A phenylalanine on a strand of the target, a bacterial PilZ domain-containing protein, lay surrounded by side chains from the starting design, a 74-residue minibinder with an N-terminal loop and two helices.

Target: MRRTSLTGSERRTTQRFSMRLPLTVRWTTGAAVGETSTESRDVSSRGVYFFLSKDVKEGSPVEILLTLPNEITLAGPVRVRCLGRVQRTEPREEGAVGVVAAIERYEFLRSEE

Starting binder: QSIFAYFSSKGSKKELLEQFKAFLEWYKSGLKALYEQYKEEKDPELKKLFKKLFEGMLKNEAPFEELYKKYKKQ

Modelled complex:
């Protein structure tokens, strides 16, 4: 059965929540690779919002290593590899850039010691 | 440390309730993704690991749902 597609203006607001989770973010621009540690500002089932100190191009592939703390898992900290793309960026104060990453795939990783 | 330390703790009762609802939906989506990964995992050691992880995270769902129901009712 095929789902009916709606325009962006007709979609309900994406449900998201303001949670600070540790992130390691990697992105590519041509041959160059950027990597930084940060934390999420907002999380949803569709993506993650965080700040970078460098501009990134919309559509760029991004890899996010997200840590779910024990308080969430009750099984120790859990790493999740999130593969996606930069969906949107917004300028912020002091040269910071807000980045909305749309996540296309999730992969739970082996627990660390 | 409480799960609430990871949230923005400021806001009205209505805003906090909405954030909890969004968190629960995200949590259930993650459980579904983990279960799918477990089903497709062919390495028996990893399959065991993901099953244990799924079971642990599944146990934590009910306490979160109870908090949501309790808060909504008040």
């Amino acid at each position: 059965m095929r789902r009916t597609s709606l325009t962006g203006s007709e979609r309900r607001t994406t449900q998201r929540f303001s949670m600070r989770l540790p992130l390691t973010v990697r992105w590519t621009t041509g041959a160059a690779v950027g990597e930084t540690s940060t934390e999420s500002r907002d999380v949803s089932s569709r993506g993650v919002y965080f700040f970078l100190s460098k501009d990134v191009k919309e559509g760029s592939p991004v890899e996010i290593l997200l840590t779910l703390p024990n308080e969430i898992t009750l099984a120790g900290p859990v790493r999740v590899r999130c593969l996606g793309r930069v969906q949107r960026t917004e300028p912020r104060e002091e040269g910071a850039v807000g980045v909305v990453a749309a996540i296309e795939r999730y992969e739970f990783l082996r627990s660390e010691e | 440390q409480s799960i609430f330390a990871y949230f923005s703790s400021k806001g009205s009762k209505k805003e906090l309730l909405e954030q909890f609802k969004a968190f629960l939906e995200w949590y259930k989506s993650g459980l579904k993704a983990l279960y799918e990964q477990y089903k497709e995992e062919k390495d028996p050691e990893l399959k065991k690991l993901f099953k244990k992880l799924f079971e642990g995270m599944l146990k934590n769902e009910a306490p979160f749902e109870e908090l949501y129901k309790k808060y909504k009712k008040q």

That residue was Phe17, and the binder met it with Phe7, Gln19, Ala22, Phe23 and Trp26. Elsewhere the binder touched the target around Ile72 and Phe108. All structures here were computed, and every statement about binding is a prediction drawn from a modelled interface, not a measurement.

## Mutant 1

The swaps Q1N, F7L, F23L and N60T were predicted to diminish binding sharply relative to the starting design. The mutant could not be placed reliably, leaving only the old contacts to interpret. Binder Phe7 and Phe23 had both rested on target Phe17 and Met19. Binder Gln1 had touched target Glu71, and Asn60 had hydrogen-bonded to the target backbone at Glu71 and Ile72. Losing both aromatic rings is a plausible cause, though no swap was isolated.

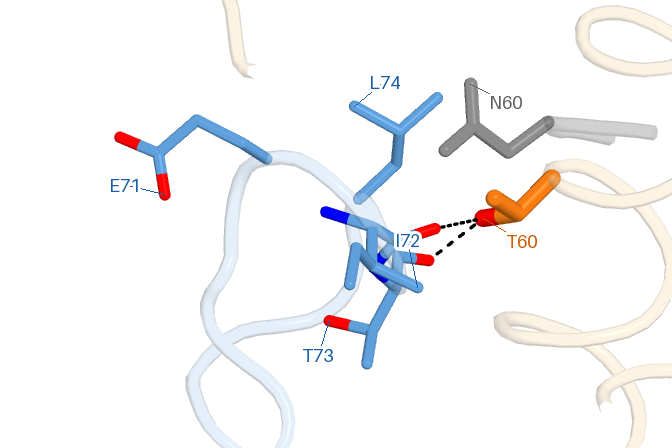
N60T beside target Glu71, Ile72 and Leu74, with the old side chain gray, the new one orange and target residues blue. Each close-up shows one of several predicted models, with close polar atoms joined by dashes; the text follows the consensus of the predictions, so the two can differ.

## Mutant 2

With L53Q and M57A, predicted binding was essentially unchanged, and the starting design remained the current lead. Binder Leu53 had lain against target Val78, and Met57 against target Thr73. In a shifted pose, their replacements reached target Leu109 and Phe108, respectively. The new packing may have offset what was lost.

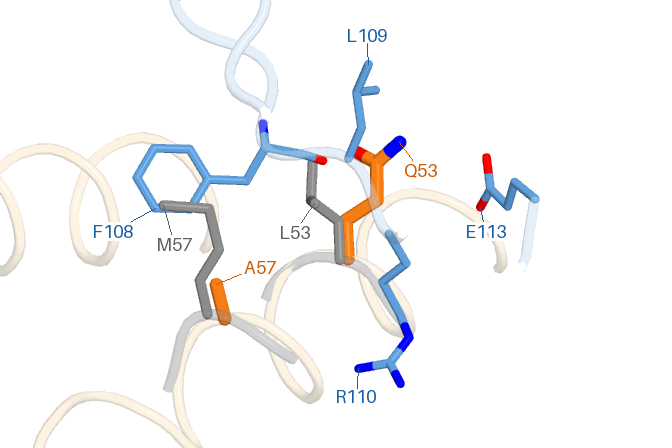
L53Q and M57A near target Phe108, Leu109 and Arg110, with the old binder laid onto the new pose.

## Mutant 3

Together, A33V and L53Y were predicted to boost binding greatly. Binder Ala33 had only grazed target Phe108, whereas the branched valine nestled against both Tyr106 and Phe108. On helix 2, Tyr53 kept the leucine's contact with target Val78 and added a hydrogen bond to the backbone of target Ser111. Fuller coverage of the aromatic rings and the new polar link could each have helped. Both swaps were carried forward.

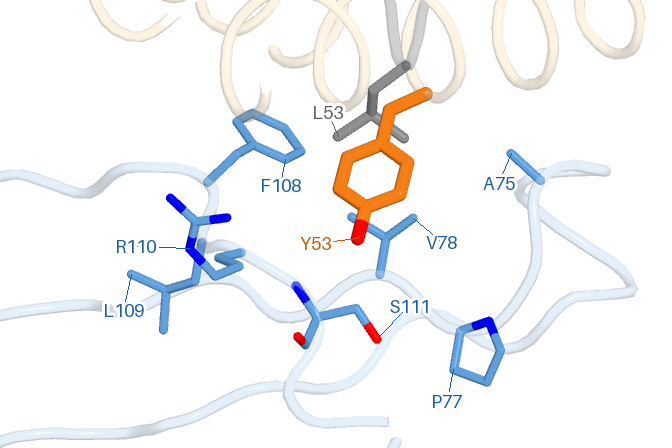
L53Y among target Val78, Phe108, Arg110 and Ser111.

## Mutant 4

E18N with Q19V was predicted to diminish binding severely. Binder position 18 made no lasting target contact in either form. Binder Gln19 had both leaned on target Phe17 and hydrogen-bonded to the backbone of Ser18; valine, lacking a polar side chain, kept only the packing. Binder Trp26 also lost touch with Phe17, suggesting that the glutamine helped seat helix 1.

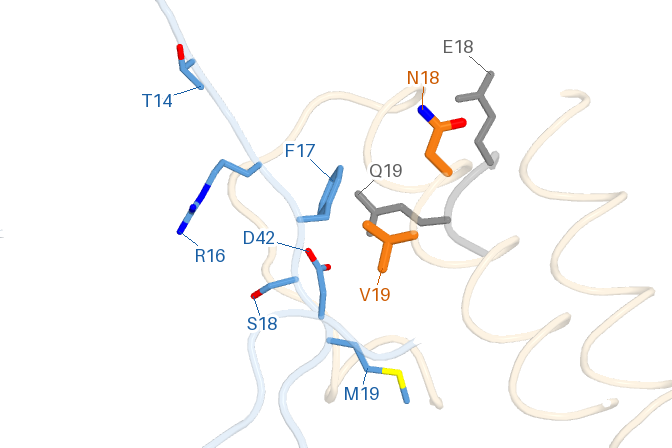
Q19V and E18N near target Arg16, Phe17 and Ser18.

## Mutant 5

Predicted binding was also greatly diminished by F23G and S29T. The ring of binder Phe23 had bridged target Phe17, Met19 and Ile72, and glycine had no side chain to take its place. Binder position 29 merely traded a glancing contact with target Tyr106 for one with Ser45, so the missing ring seems the likelier cause.

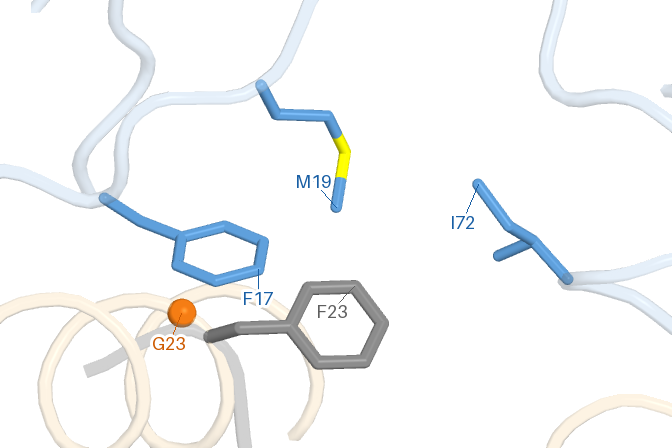
F23G facing target Phe17, Met19 and Ile72.

## Mutant 6

A22E, W26Y, G30M and K59I came together and were predicted to diminish binding by a wide margin. Binder Trp26 had spanned target Phe17, Val43, Ser44 and Leu68; the smaller tyrosine reached Ser45 but let go of Phe17 and Leu68. Binder Glu22 gained a hydrogen bond to the backbone of Phe17, while Gln19 lost its bond to target Ser18. Binder Met30 found target Leu68, Val80 and Phe108, and position 59 stayed on target Leu74. The added contacts may have been poor compensation for the broad indole, though the swaps cannot be separated.

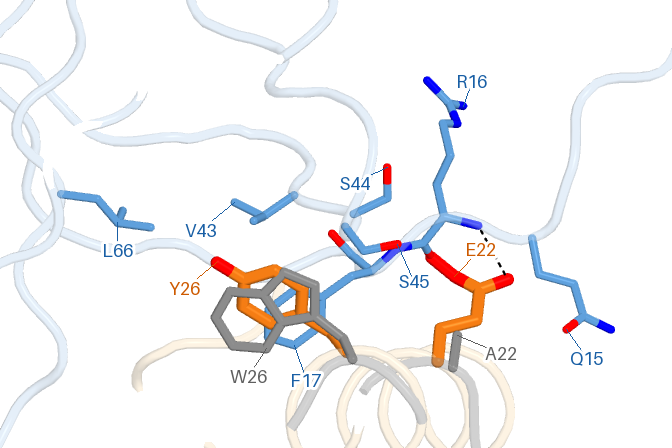
W26Y and A22E with target Arg16, Phe17, Val43, Ser44 and Ser45.

## Mutant 7

The pairing of Q19L and L34F was predicted to diminish binding steeply, and it gave no dependable pose. Leucine could not supply binder Gln19's hydrogen bond to target Ser18. Phenylalanine may also have been too bulky where binder Leu34 had met target Phe108, but both explanations are conjecture.

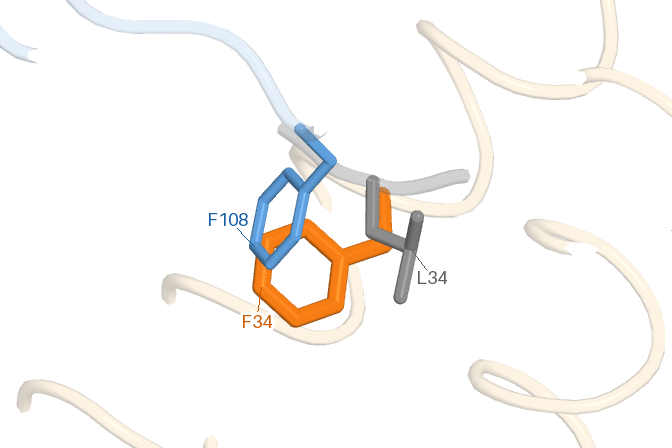
L34F beside target Phe108, with the mutant laid onto the earlier design's pose.

## Mutant 8

A5V, E18Q, G30V and V33Y were predicted to diminish binding. Binder Tyr33 kept the valine's partners, target Tyr106 and Phe108, and added a hydrogen bond to the backbone of Tyr106. One turn along, however, binder Gln37 lost its hold on target Glu107 and the backbone of Phe108, perhaps displaced by the larger ring. Binder Val5 lacked the alanine's backbone hydrogen bond to target Arg20, and neither Gln18 nor Val30 engaged the target consistently.

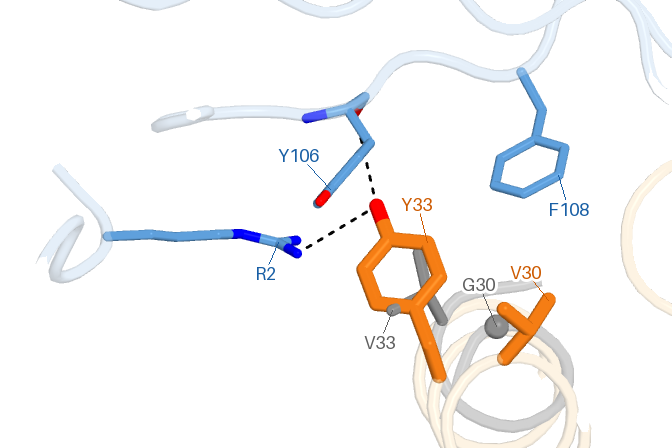
V33Y and G30V near target Tyr106 and Phe108.

## Mutant 9

E18D and N60A left predicted binding about level and were not kept. Binder position 18 remained out of contact. Ala60 still touched target Leu74 but gave up the asparagine's hydrogen bonds to the target backbone at Glu71 and Ile72. Those bonds apparently contributed little, perhaps because water could satisfy the same groups.

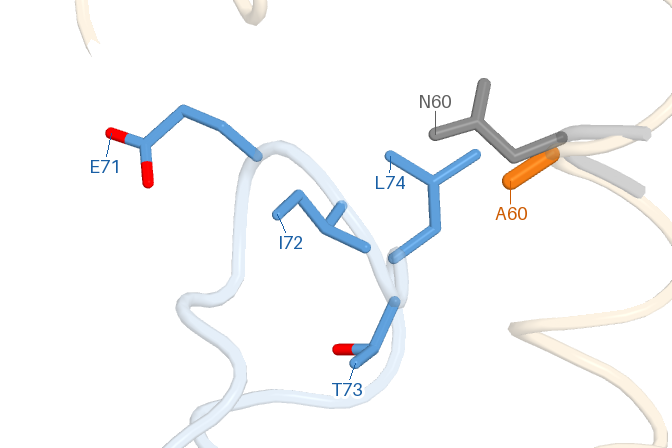
N60A alongside target Glu71, Ile72 and Leu74.

## Mutant 10

Combining E18D with Y27W was predicted to diminish binding. Binder Tyr27 had pressed against target Ile72 and hydrogen-bonded to its backbone; tryptophan preserved the packing without the bond. Binder Asp18 only brushed target Gln15 and had been tolerated in the previous mutant, which points to the loss of the tyrosine.

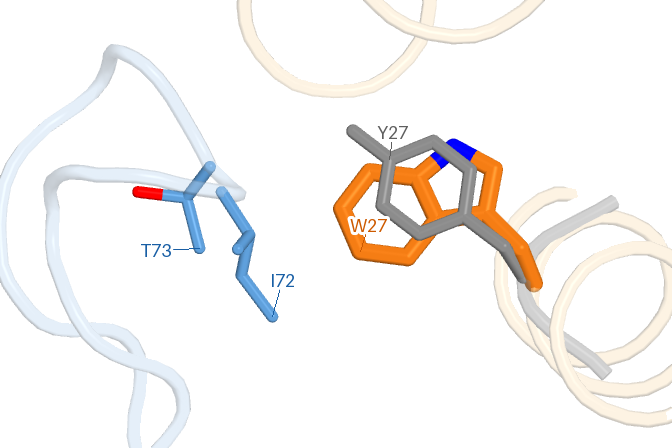
Y27W next to target Ile72 and Thr73.

## Mutant 11

S8V, E18Q, L34R and L46M were predicted to diminish binding heavily. Binder Val8 retained the serine's backbone pairing with target Ser18 and packed against Ser18, Met19 and Arg41, while binder position 18 stayed clear. But the pose shifted, and binder Tyr27 left target Ile72. Arg34 of the binder only skimmed target Phe108, and Met46 lost the leucine's contact with target Arg110. Putting a charge in place of hydrophobic packing may have contributed.

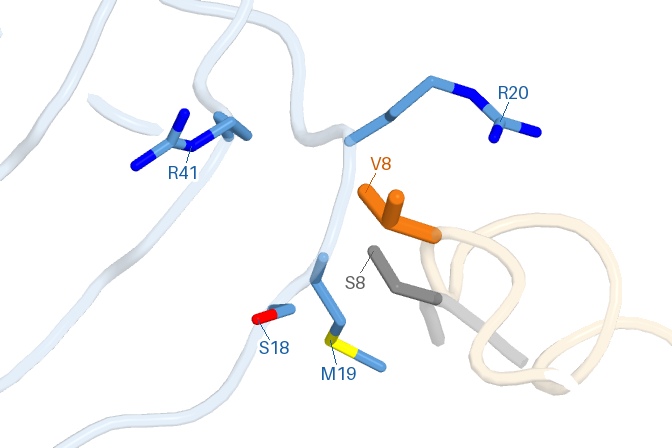
S8V with target Ser18, Met19, Arg20 and Arg41.

## Mutant 12

For F23Y with G30E, the prediction was drastically diminished binding. No trustworthy pose emerged. Judging from the current lead, the swaps would bring a hydroxyl toward target Phe17, Met19 and Ile72, and a carboxylate toward target Tyr106 and Phe108. Either polar group could be costly to bury there.

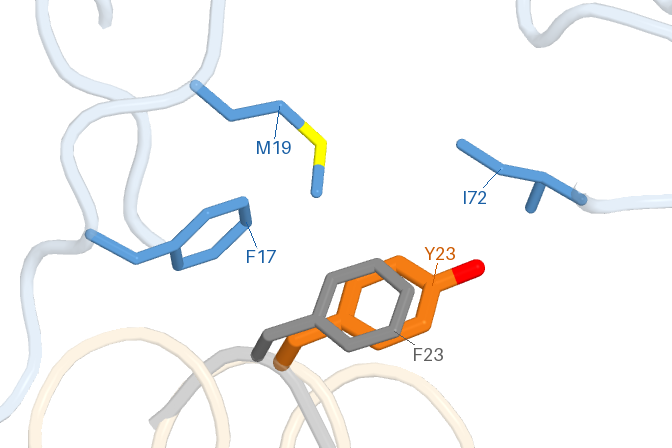
F23Y against target Phe17, Met19 and Ile72, with the mutant laid onto the earlier design's pose.

## Mutant 13

Y6M and G30L were predicted to boost binding, and both entered the current lead. Binder Tyr6 had contacted target Met19, Pro69 and Glu71, with hydrogen bonds to Arg20 and Glu71; the flexible methionine dropped those bonds and settled on Met19 and Ile72. Binder Leu30 packed against target Tyr106 and Phe108, which glycine had scarcely reached, and binder Trp26 gained a hydrogen bond to Tyr106. Better hydrophobic fit is a reasonable reading. Yet methionine and valine at position 30 had appeared in losing mutants, so shape or the accompanying swaps probably mattered.

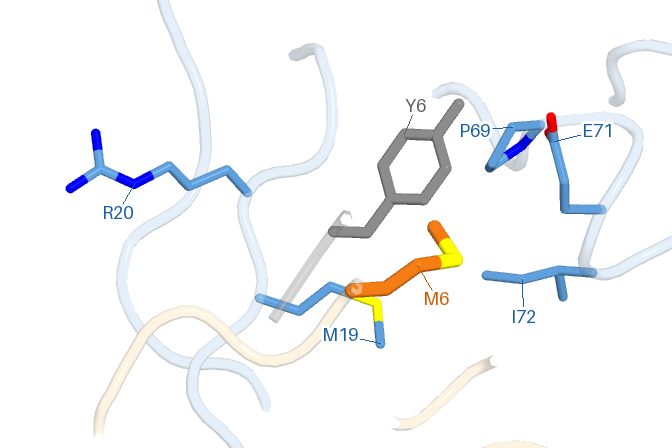
Y6M among target Met19, Pro69, Glu71 and Ile72.

## Mutant 14

E18D, S29L, N60G and P63K brought a predicted boost in binding, and all were carried forward. Binder Ser29 had hardly reached target Ser45, whereas leucine lay against both Ser45 and Tyr106. Binder Asp18 now met target Gln15. On helix 2, Gly60 shed the asparagine's hydrogen bonds, it and Lys63 only grazed target Leu74, and binder Phe64 gained contact with target Ile72. The extra hydrophobic packing may explain the gain, but no single swap can take the credit.

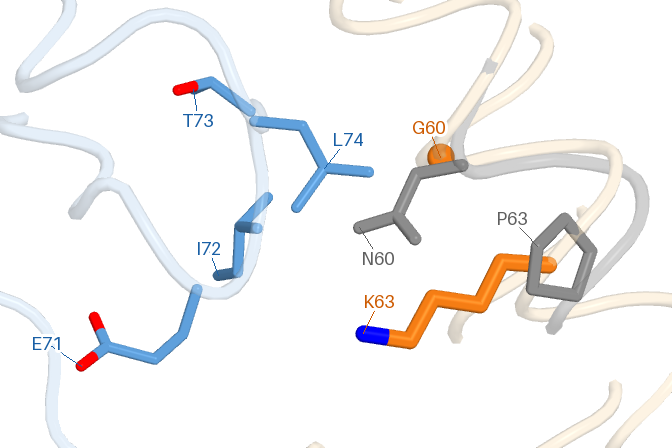
N60G and P63K near target Glu71, Ile72 and Leu74.

## Mutant 15

Against this lead, Q19L and Q37R were predicted to diminish binding. Binder Leu19 stayed on target Phe17 but could not bond to Ser18. Binder Gln37 had lain along target Glu107 and Phe108, hydrogen-bonding to the latter's backbone, while arginine made only faint contact with Phe108. Each swap thus removed a link between a side-chain amide and the target's main chain, a likely source of the loss.

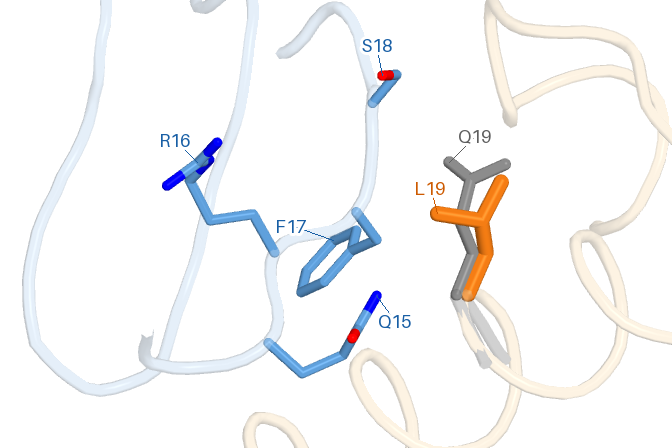
Q19L beside target Phe17 and Ser18.

## Mutant 16

L34V and L46T made no appreciable difference to predicted binding, so the current lead stood. The smaller side chains kept the leucines' partners, target Phe108 and Arg110 respectively, and binder Glu41 gained a salt bridge to Arg110. Trimming seemed tolerable while those contacts survived.

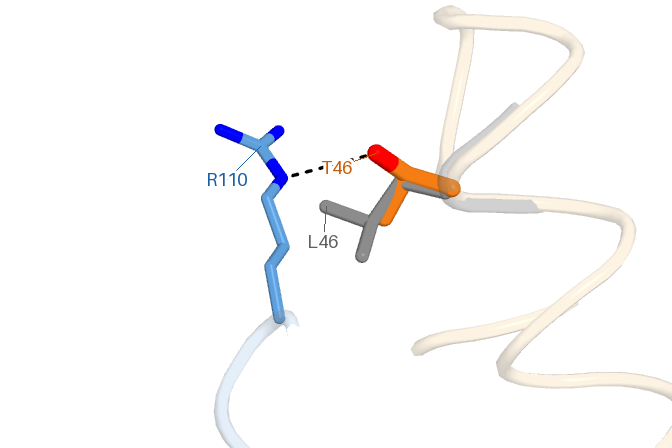
L46T next to target Arg110.

## The resulting design

Mutant 14 was the best overall, with predicted binding far stronger than at the start. It carried Y6M, E18D, S29L, G30L, A33V, L53Y, N60G and P63K, and its interface was modelled with confidence.

Final binder: QSIFAMFSSKGSKKELLDQFKAFLEWYKLLLKVLYEQYKEEKDPELKKLFKKYFEGMLKGEAKFEELYKKYKKQ

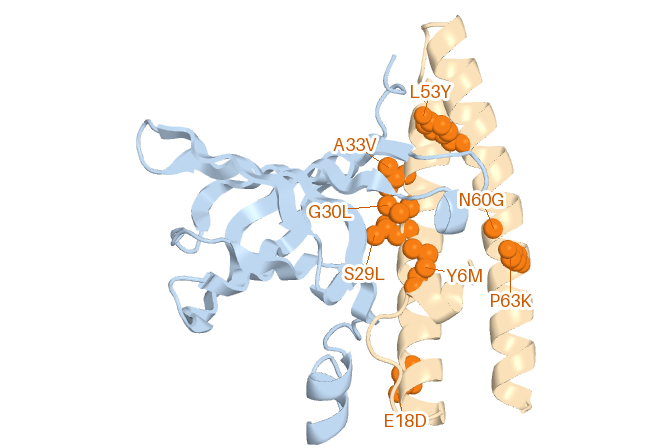
The final complex, with the target pale blue, the binder pale orange and side chains that differ from the start as orange spheres.

## What the target wants

The predictions favored an aromatic core over target Phe17, Met19, Leu68 and Ile72, built from binder Phe7, Phe23 and Trp26, with Met6 alongside. Around it they favored side chains that both pack and hydrogen-bond to the target backbone: binder Gln19 to target Ser18, Tyr27 to target Ile72, and Gln37 to target Phe108. The bonds made by binder Asn60 appeared dispensable.

Every predicted gain included added aliphatic packing at the target's Tyr106 and Phe108 patch, from binder Leu29, Leu30 or Val33, although always with other swaps. Leucine or valine suited binder position 34, and tyrosine at 53, against target Val78, accompanied the largest gain.

The predictions argued against shrinking the core rings, replacing Gln19, Tyr27 or Gln37, putting large aromatics at binder positions 33 or 34, and adding a hydroxyl at 23 or a charge at 30 or 34. Since every mutant combined swaps, these preferences remain inferences.